Client: The target, a polymer-forming cytoskeletal protein from Aquimarina, offers a site where acidic and greasy side chains mingle, mostly on loops. How can a nanobody cover it when charged groups are so costly to strip of water?

The target sequence: MKDFTLVTEEELNQRINTKSLLPSEGDYGLDCLYYKGDLEIDNHWLFDDSFYEIADQFPEAEIGTIAIEGNLTIKGNLQISDRVFCLVITGNINCENYETFETEVYLGGNLKAKTFRDNDSLTTVKGELLVEKIYKPYEY

The starting nanobody: QVQLQESGGGLVQAGGSLRLSCAASGSGRVRSRRTWYRQAPGKQREWVATMYRFGSTDYASSVEGRFTLSRDNAKNTVYLQMNSLKPEDTAVYYCNLYSRGVEYWGQGTQVTVSS

Here is the predicted structure of the unmutated complex.
């Protein structure tokens, strides 16, 4: 299983400078999961299923932010529900279809996908948005 | 875990204004979706307005143009500014916080608009 570290929002800021990088300053009043390194997900990362599998390892915490200091590669689709408040990737994201709901997303690198849909999210991509098609919010 | 406290209700004459507050305490959840509902005696609870996580708002047609949502994230508080009040706005106003599949409710605050 992936070796995420439970950290506070202040500790996350000390590690990857979230207060200055994020429009929210990373201030949600919730706990964070932090991973250093490249992470590869061999399947889809859909809604809350993958999040809860990881978050259940920390039953005393209320996890609102997931942070990866590295690259995230998902061999399938990325779909993040409104139960994840914030996703921080210091490197690149690579996936098939990208969809988020009311999520603050920061990417330090590029987003590469076939499709992109951002439903009322706050998305910052410092690199390039390398997608074949951009959908309007909630347009299916 | 999360406690909501509404305040700012009271008695006001038609055409007047009130500002309701919904403060959240306990566990964090800053920027969580906040919704106002109201319930008049003998009626079903009615949706009034919603403040979404990143600041967009939506209003019931009966209040649009008269009521305005705002928030103060440092205080974890959402405000409902109610202008041009009418007797039909008389109700107990409830604040709802939705976060991570869970709803939290306040105890309500009475708004009475006299003609």
């Amino acid at each position: 299983m992936k070796d995420f570290t439970l950290v506070t929002e202040e500790e996350l800021n000390q590690r990857i400078n979230t207060k200055s990088l994020l429009p929210s300053e990373g201030d949600y009043g919730l706990d964070c999961l932090y991973y250093k390194g490249d992470l590869e997900i061999d399947n889809h990362w859909l809604f809350d299923d993958s999040f809860y599998e990881i978050a259940d390892q920390f039953p005393e915490a209320e996890i609102g932010t997931i942070a990866i200091e590295g690259n995230l590669t998902i061999k399938g689709n990325l779909q993040i529900s409104d139960r994840v408040f914030c996703l921080v990737i210091t490197g690149n994201i690579n996936c098939e279809n990208y969809e988020t709901f009311e999520t603050e997303v920061y990417l330090g690198g590029n987003l590469k996908a076939k499709t992109f849909r951002d439903n009322d999210s706050l998305t910052t991509v410092k690199g390039e948005l390398l997608v074949e098609k951009i959908y309007k919010p909630y347009e299916y | 875990q999360v406690q909501l406290q509404e305040s700012g209700g009271g008695l006001v004459q038609a055409g007047g204004s009130l500002r309701l507050s919904c403060a959240a305490s306990g566990s964090g959840r800053v920027r969580s979706r906040r919704t106002w509902y109201r319930q008049a005696p003998g009626k079903q609870r009615e949706w009034v307005a919603t403040m979404y996580r990143f600041g967009s708002t939506d209003y019931a047609s009966s209040v649009e143009g008269r009521f305005t949502l705002s928030r103060d994230n440092a205080k974890n508080t959402v405000y409902l500014q109610m202008n041009s009040l009418k007797p039909e706005d008389t109700a107990v106003y409830y604040c709802n916080l939705y976060s991570r599949g869970v709803e939290y409710w306040g105890q309500g605050t009475q708004v009475t608009v006299s003609s």

Consultant: All the structures and outcomes here are model predictions, plausible but untested. Numbering runs sequentially along each chain, with no antibody scheme. Changed residues always belong to the nanobody, and the residues they touch to the target.

Client: The start has no reliable docked position, so no known contacts. With lysine in place of Ser32 in CDR1 and tyrosine in place of Phe54 in CDR2, does it bind more or less avidly?

Consultant: Less avidly, the model suggests. It still finds no settled position, so contacts cannot say why.

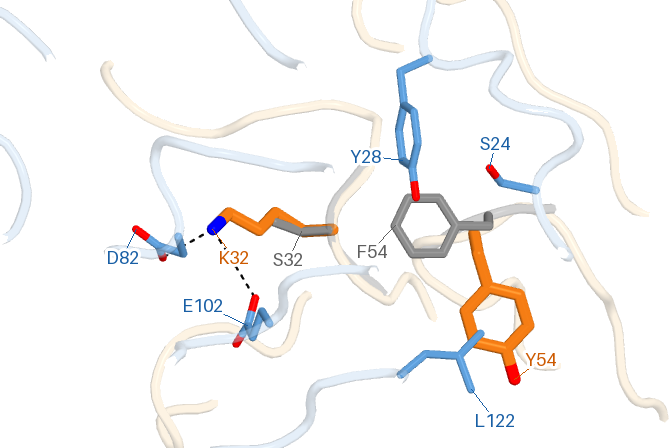
Lysine in place of Ser32 and tyrosine in place of Phe54 near target Tyr28, Asp82 and Glu102, with old side chains gray, new ones orange and target residues blue. Throughout, dashed lines are the polar contacts of just the one model drawn; some don't hold up in repeat predictions, and the text doesn't count them.

Client: What does tyrosine in place of Phe54, with phenylalanine in place of Tyr98 in CDR3, do to the strength of the complex?

Consultant: Weakens it, by prediction. One ring gains a hydroxyl and another loses one, and the docking remains uncertain.

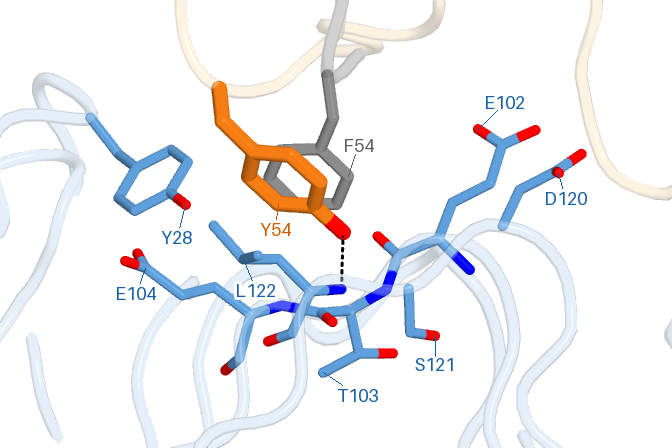
Tyrosine in place of Phe54, near target Glu102 and Leu122.

Client: What happens to binding with tyrosine in place of Phe54 and asparagine in place of Gly101 in CDR3?

Consultant: It is expected to drop, again without a dependable pose. Tyrosine is common to these three trials but never appears alone, so its share is unclear.

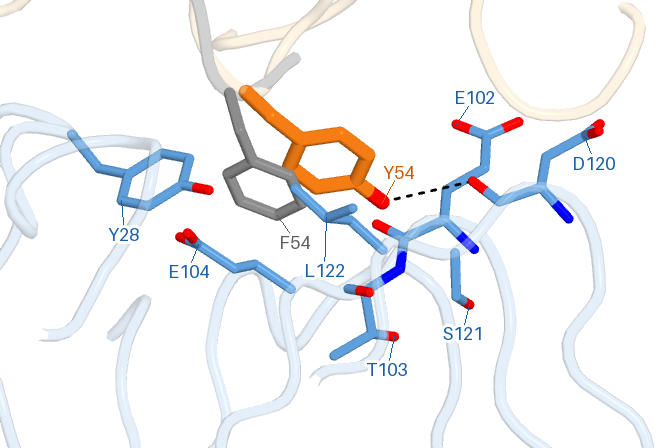
Tyrosine in place of Phe54, near target Tyr28 and Ser121.

Client: With arginine in place of Tyr98 and leucine in place of Arg100, both in CDR3, does the nanobody hold on as well as before?

Consultant: Yes, and far better in the prediction, making this the current lead. A definite pose appears: Arg98 forms a salt bridge with Asp82, while Leu100 nestles against Leu30, Glu62, Arg83 and Phe85. Together they probably put a positive charge beside an acid and a hydrocarbon in a partly greasy patch.

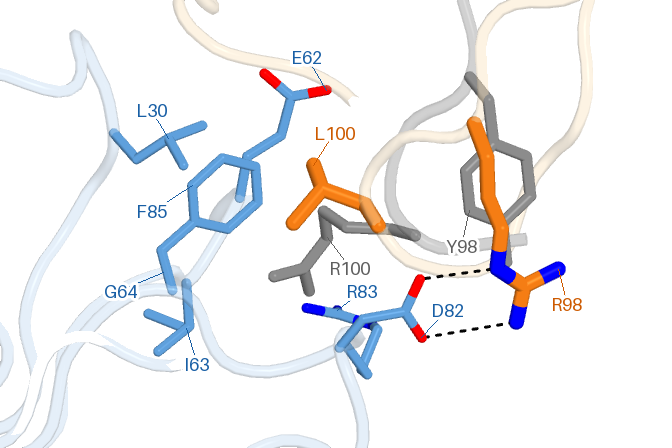
Arginine in place of Tyr98 and leucine in place of Arg100, with target Leu30, Asp82 and Phe85.

Client: In that lead, Ser32 grazes Phe85, and Phe54 lies against Tyr28, Glu102, Thr103, Glu104, Ser121 and Leu122. Is binding more or less avid with arginine in place of Ser32 and isoleucine in place of Phe54?

Consultant: Much less avid, as modelled, and the pose dissolves. Branched isoleucine may fit poorly where a flat ring lay, or arginine may crowd its neighbours.

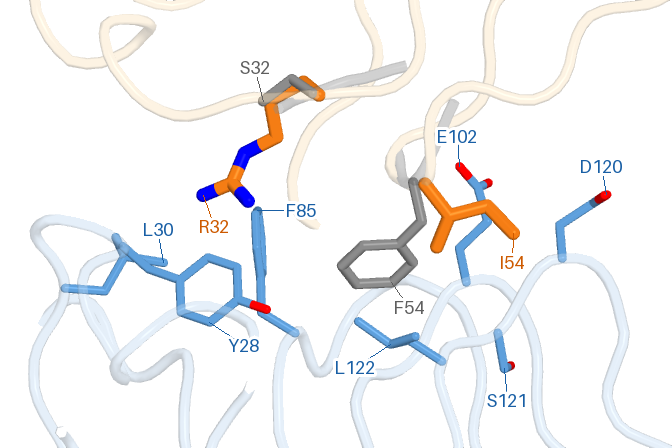
Arginine in place of Ser32 and isoleucine in place of Phe54, with target Phe85 and Leu122.

Client: Gly28 in CDR1 brushes the target's Tyr28 and Gly29, and Arg98 pairs with Asp82. What do isoleucine in place of Gly28 and tyrosine in place of Arg98 do to the complex?

Consultant: They weaken it, the model says. Ile28 finds no lasting partner, Tyr98 only skims Asp82, and Leu100 slips off Leu30 and Glu62. Losing the charge pair is a likely contributor.

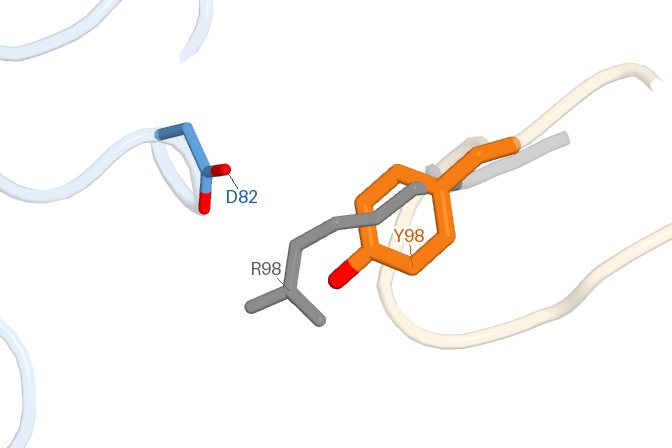
Tyrosine in place of Arg98, beside target Asp82.

Client: Arg33 in CDR1 bridges Asp82 and Glu102, and Phe54 has its broad footprint. What happens with tyrosine in place of Arg33 and alanine in place of Phe54?

Consultant: Predicted binding falls sharply, leaving no trustworthy pose. Tyrosine lacks the charge and alanine the surface; either loss could be responsible.

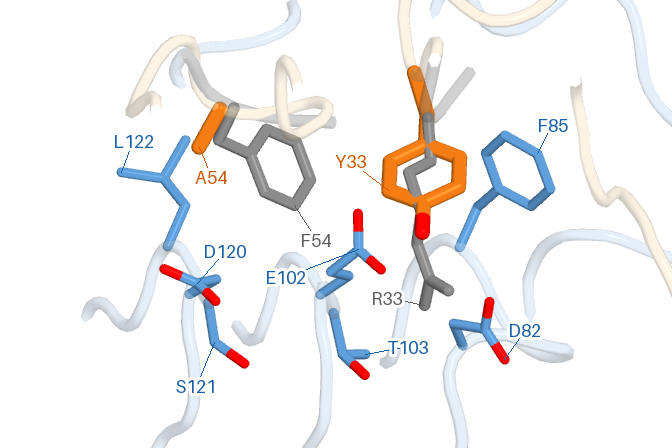
Tyrosine in place of Arg33 and alanine in place of Phe54, with target Asp82, Glu102 and Leu122.

Client: Tyr52 in CDR2 rests on Glu102 and Asp120, while Gly101 just reaches Arg83. Does the grip survive tryptophan in place of Tyr52 and methionine in place of Gly101?

Consultant: It is predicted to loosen. Trp52 keeps only Asp120, and Met101 grazes Tyr138. The nanobody shifts, perhaps to accommodate the bulk, gaining some contacts but losing Arg33's bridge to Asp82 and Arg53's backbone hydrogen bond to Glu102.

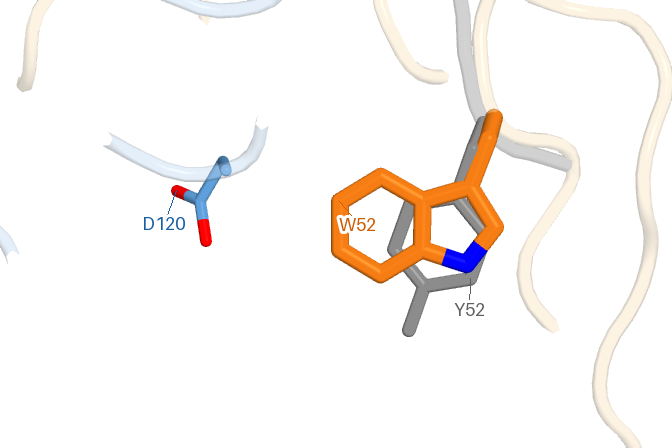
Tryptophan in place of Tyr52, beside target Asp120.

Client: Arg29 in CDR1 leans on Leu30 and pairs with Glu62, while Arg33 holds its two acids. Is binding more or less avid with leucine in place of Arg29 and phenylalanine in place of Arg33?

Consultant: Far less avid in the model, with no clear docking. Neither greasy replacement can form a salt bridge, so three acids presumably lose partners.

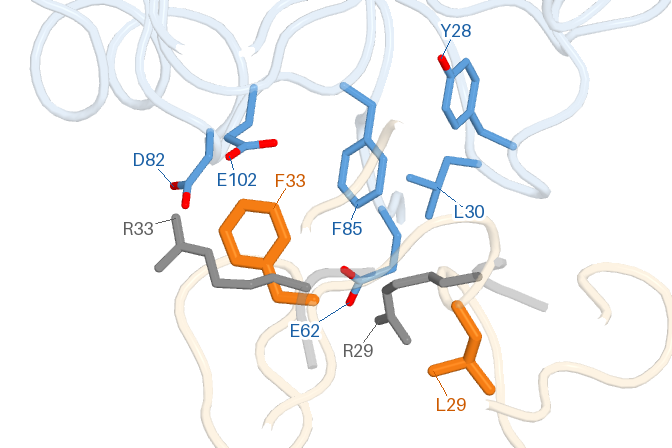
Leucine in place of Arg29 and phenylalanine in place of Arg33, with target Glu62, Asp82 and Glu102.

Client: Phe54 covers the patch around Leu122, and Leu100 the one around Phe85. What do methionine in place of Phe54 and tyrosine in place of Leu100 do to the complex?

Consultant: They greatly weaken it, by prediction, and the pose is lost. Both replacements are largely hydrophobic, so shape may matter at one or both patches.

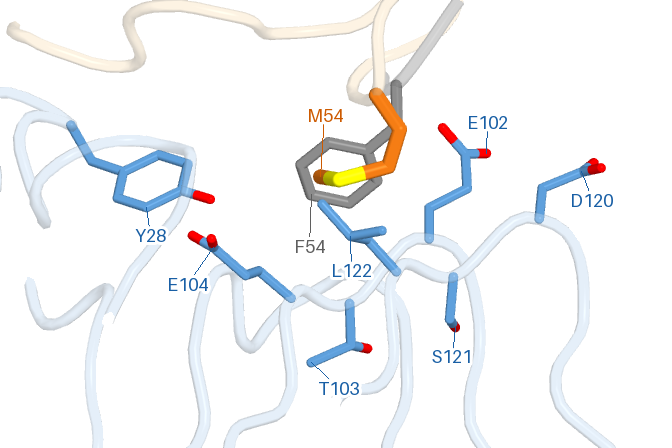
Methionine in place of Phe54, with target Thr103, Ser121 and Leu122.

Client: Arg29 meets Leu30 and Glu62, and Ser32 lightly touches Phe85. What happens with lysine in place of Arg29 and glycine in place of Ser32?

Consultant: Computed binding goes up, and this becomes the current lead. Lys29 keeps the Glu62 bridge, Gly32 still grazes Phe85, and Arg31 gains a hydrogen bond to Asp27's backbone, though a few packing contacts go. Glycine may let CDR1 settle, but the contacts do not clearly explain the gain.

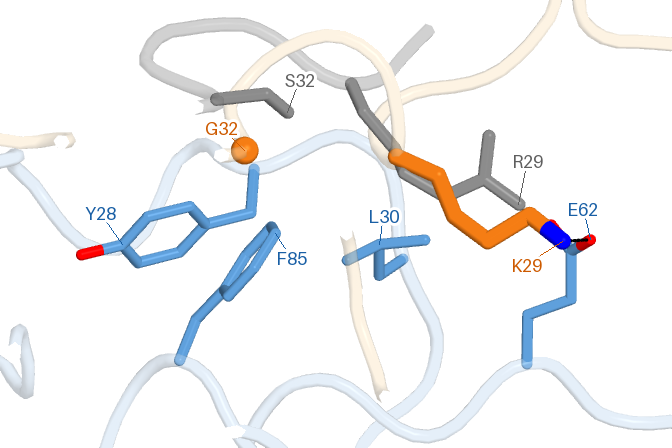
Lysine in place of Arg29 and glycine in place of Ser32, with target Glu62 and Phe85.

Client: Arg31 in CDR1 has that bond and rests on Tyr28; Tyr52 now lies against Glu102. Does the nanobody hold as well with lysine in place of Arg31 and lysine in place of Tyr52?

Consultant: Yes, and even better, as modelled, so both carry forward in the current lead. Lys31 gives up the bond but lies against Tyr28 and Phe85. Lys52 touches Glu102 and forms a salt bridge with Asp120, plausibly suiting those acids better than a neutral ring.

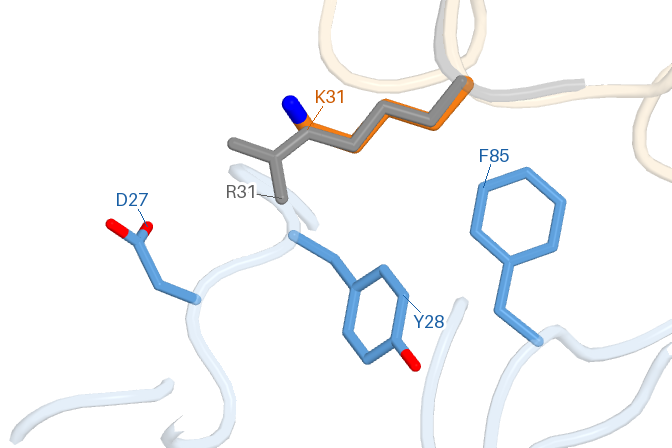
Lysine in place of Arg31, with target Asp27, Tyr28 and Phe85.

Client: Ser27 in CDR1 hydrogen-bonds to Glu62. Leu100 sits on Leu30, Val84 and Phe85, its backbone bonded to Asp82's. Is binding more or less avid with alanine in place of Ser27 and tyrosine in place of Leu100?

Consultant: Much less avid, the prediction says. Ala27 loses touch. Tyr100 gains hydrogen bonds to Arg83 and Ile63's backbone, but the backbone bonds from residues 100 and 101 to Asp82 disappear. The larger ring may pry CDR3 out of position.

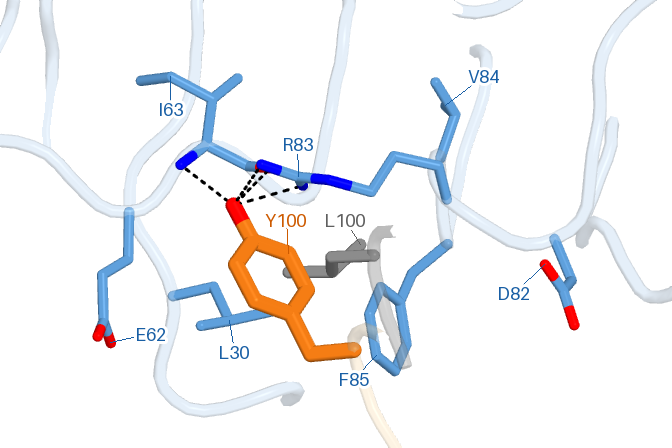
Tyrosine in place of Leu100, with target Ile63, Asp82, Arg83 and Phe85.

Client: Lys29 pairs with Glu62, and Lys31 lies on Tyr28 and Phe85. What do asparagine in place of Lys29 and leucine in place of Lys31 do to the complex?

Consultant: They are expected to weaken it. Leu31 keeps both rings, but Asn29 trades Glu62 for Leu30, Phe85 and Tyr28's backbone. Ser27's bond to Glu62 and Leu100's to Asp82 also go. The missing charge pairing probably contributes.

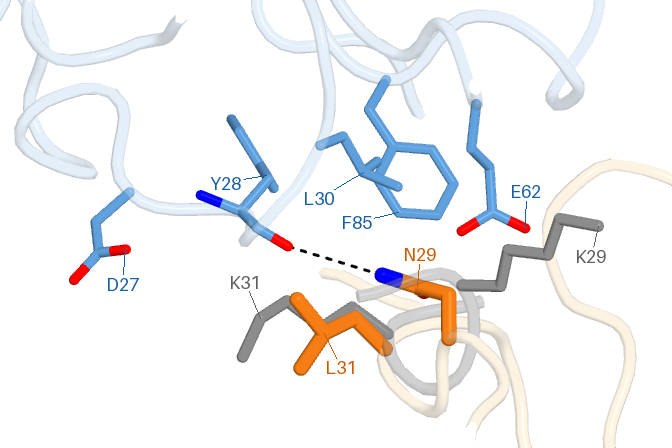
Asparagine in place of Lys29 and leucine in place of Lys31, with target Tyr28, Glu62 and Phe85.

Client: Arg33 now bridges just Glu102, and Ser99 in CDR3 skims Asp82 and Phe85. What happens with tyrosine in place of Arg33 and asparagine in place of Ser99?

Consultant: Modelled binding drops steeply. Tyr33 hydrogen-bonds to Asp82 and touches Glu102, while Asn99 only brushes Phe85. Lys52 gains a bridge to Glu102, but Ser27 and Lys29 release Glu62. A neutral ring seems a poor substitute for Arg33, though that change is never isolated.

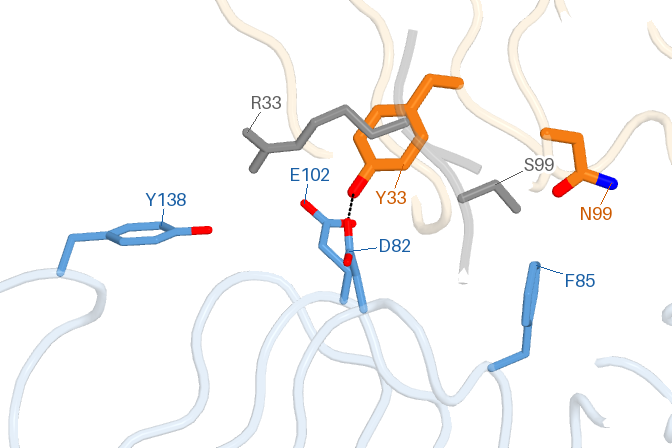
Tyrosine in place of Arg33 and asparagine in place of Ser99, with target Asp82, Phe85 and Glu102.

Client: Lys52 sits against Glu102 and Asp120, and Ser99 has only those light touches. Does the nanobody hold as well with glutamate in place of Lys52 and glycine in place of Ser99?

Consultant: No, its predicted hold is weaker. Glu52 brings negative charge close to both acids, probably repelling them, and Arg53 loses its packing and backbone bond with Glu102. Gly99 merely grazes Phe85.

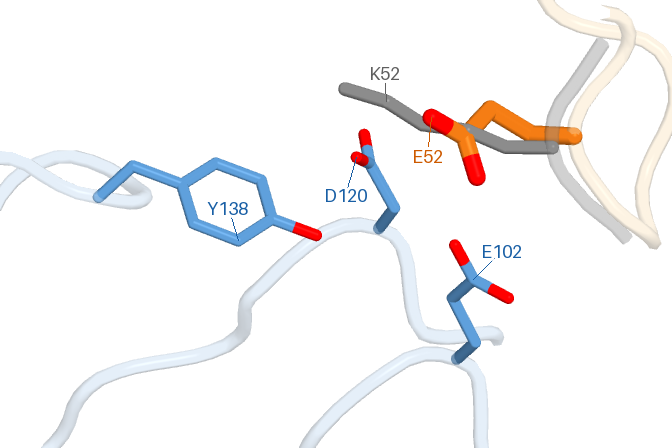
Glutamate in place of Lys52, with target Glu102 and Asp120.

Client: Which design comes out best overall?

Consultant: The current lead, predicted to bind far better than the start. It carries Lys29, Lys31, Gly32, Lys52, Arg98 and Leu100.

Its sequence: QVQLQESGGGLVQAGGSLRLSCAASGSGKVKGRRTWYRQAPGKQREWVATMKRFGSTDYASSVEGRFTLSRDNAKNTVYLQMNSLKPEDTAVYYCNLRSLGVEYWGQGTQVTVSS

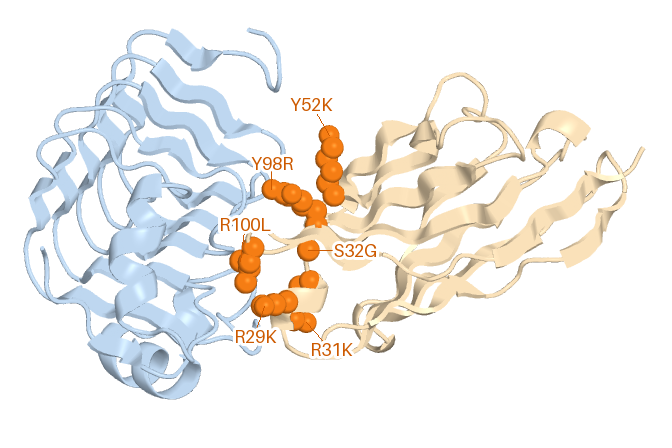
The whole final complex, target pale blue and nanobody pale orange, with side chains that differ from the start as orange spheres.

Client: So what does this target want from a binder?

Consultant: The predictions favor positive side chains facing its acids: the nanobody's Lys29 at Glu62, Arg33 at Glu102, Lys52 at Asp120 and Arg98 at Asp82. Ser27 and Ser56 add hydrogen bonds to Glu62 and Asp120, and Arg53 grips Glu102 through backbone bonds.

They also favor well-fitted packing: Phe54 against the target's Thr103, Ser121 and Leu122, Lys31 along Tyr28 and Phe85, and Leu100 on Leu30, Val84 and Phe85, with the backbones of residues 100 and 101 bonded to Asp82.

They argue against neutralizing or reversing the salt-bridging charges, replacing Phe54, or enlarging residues 32, 100 and 101. Since every change comes paired with another, these single-position preferences remain inferences.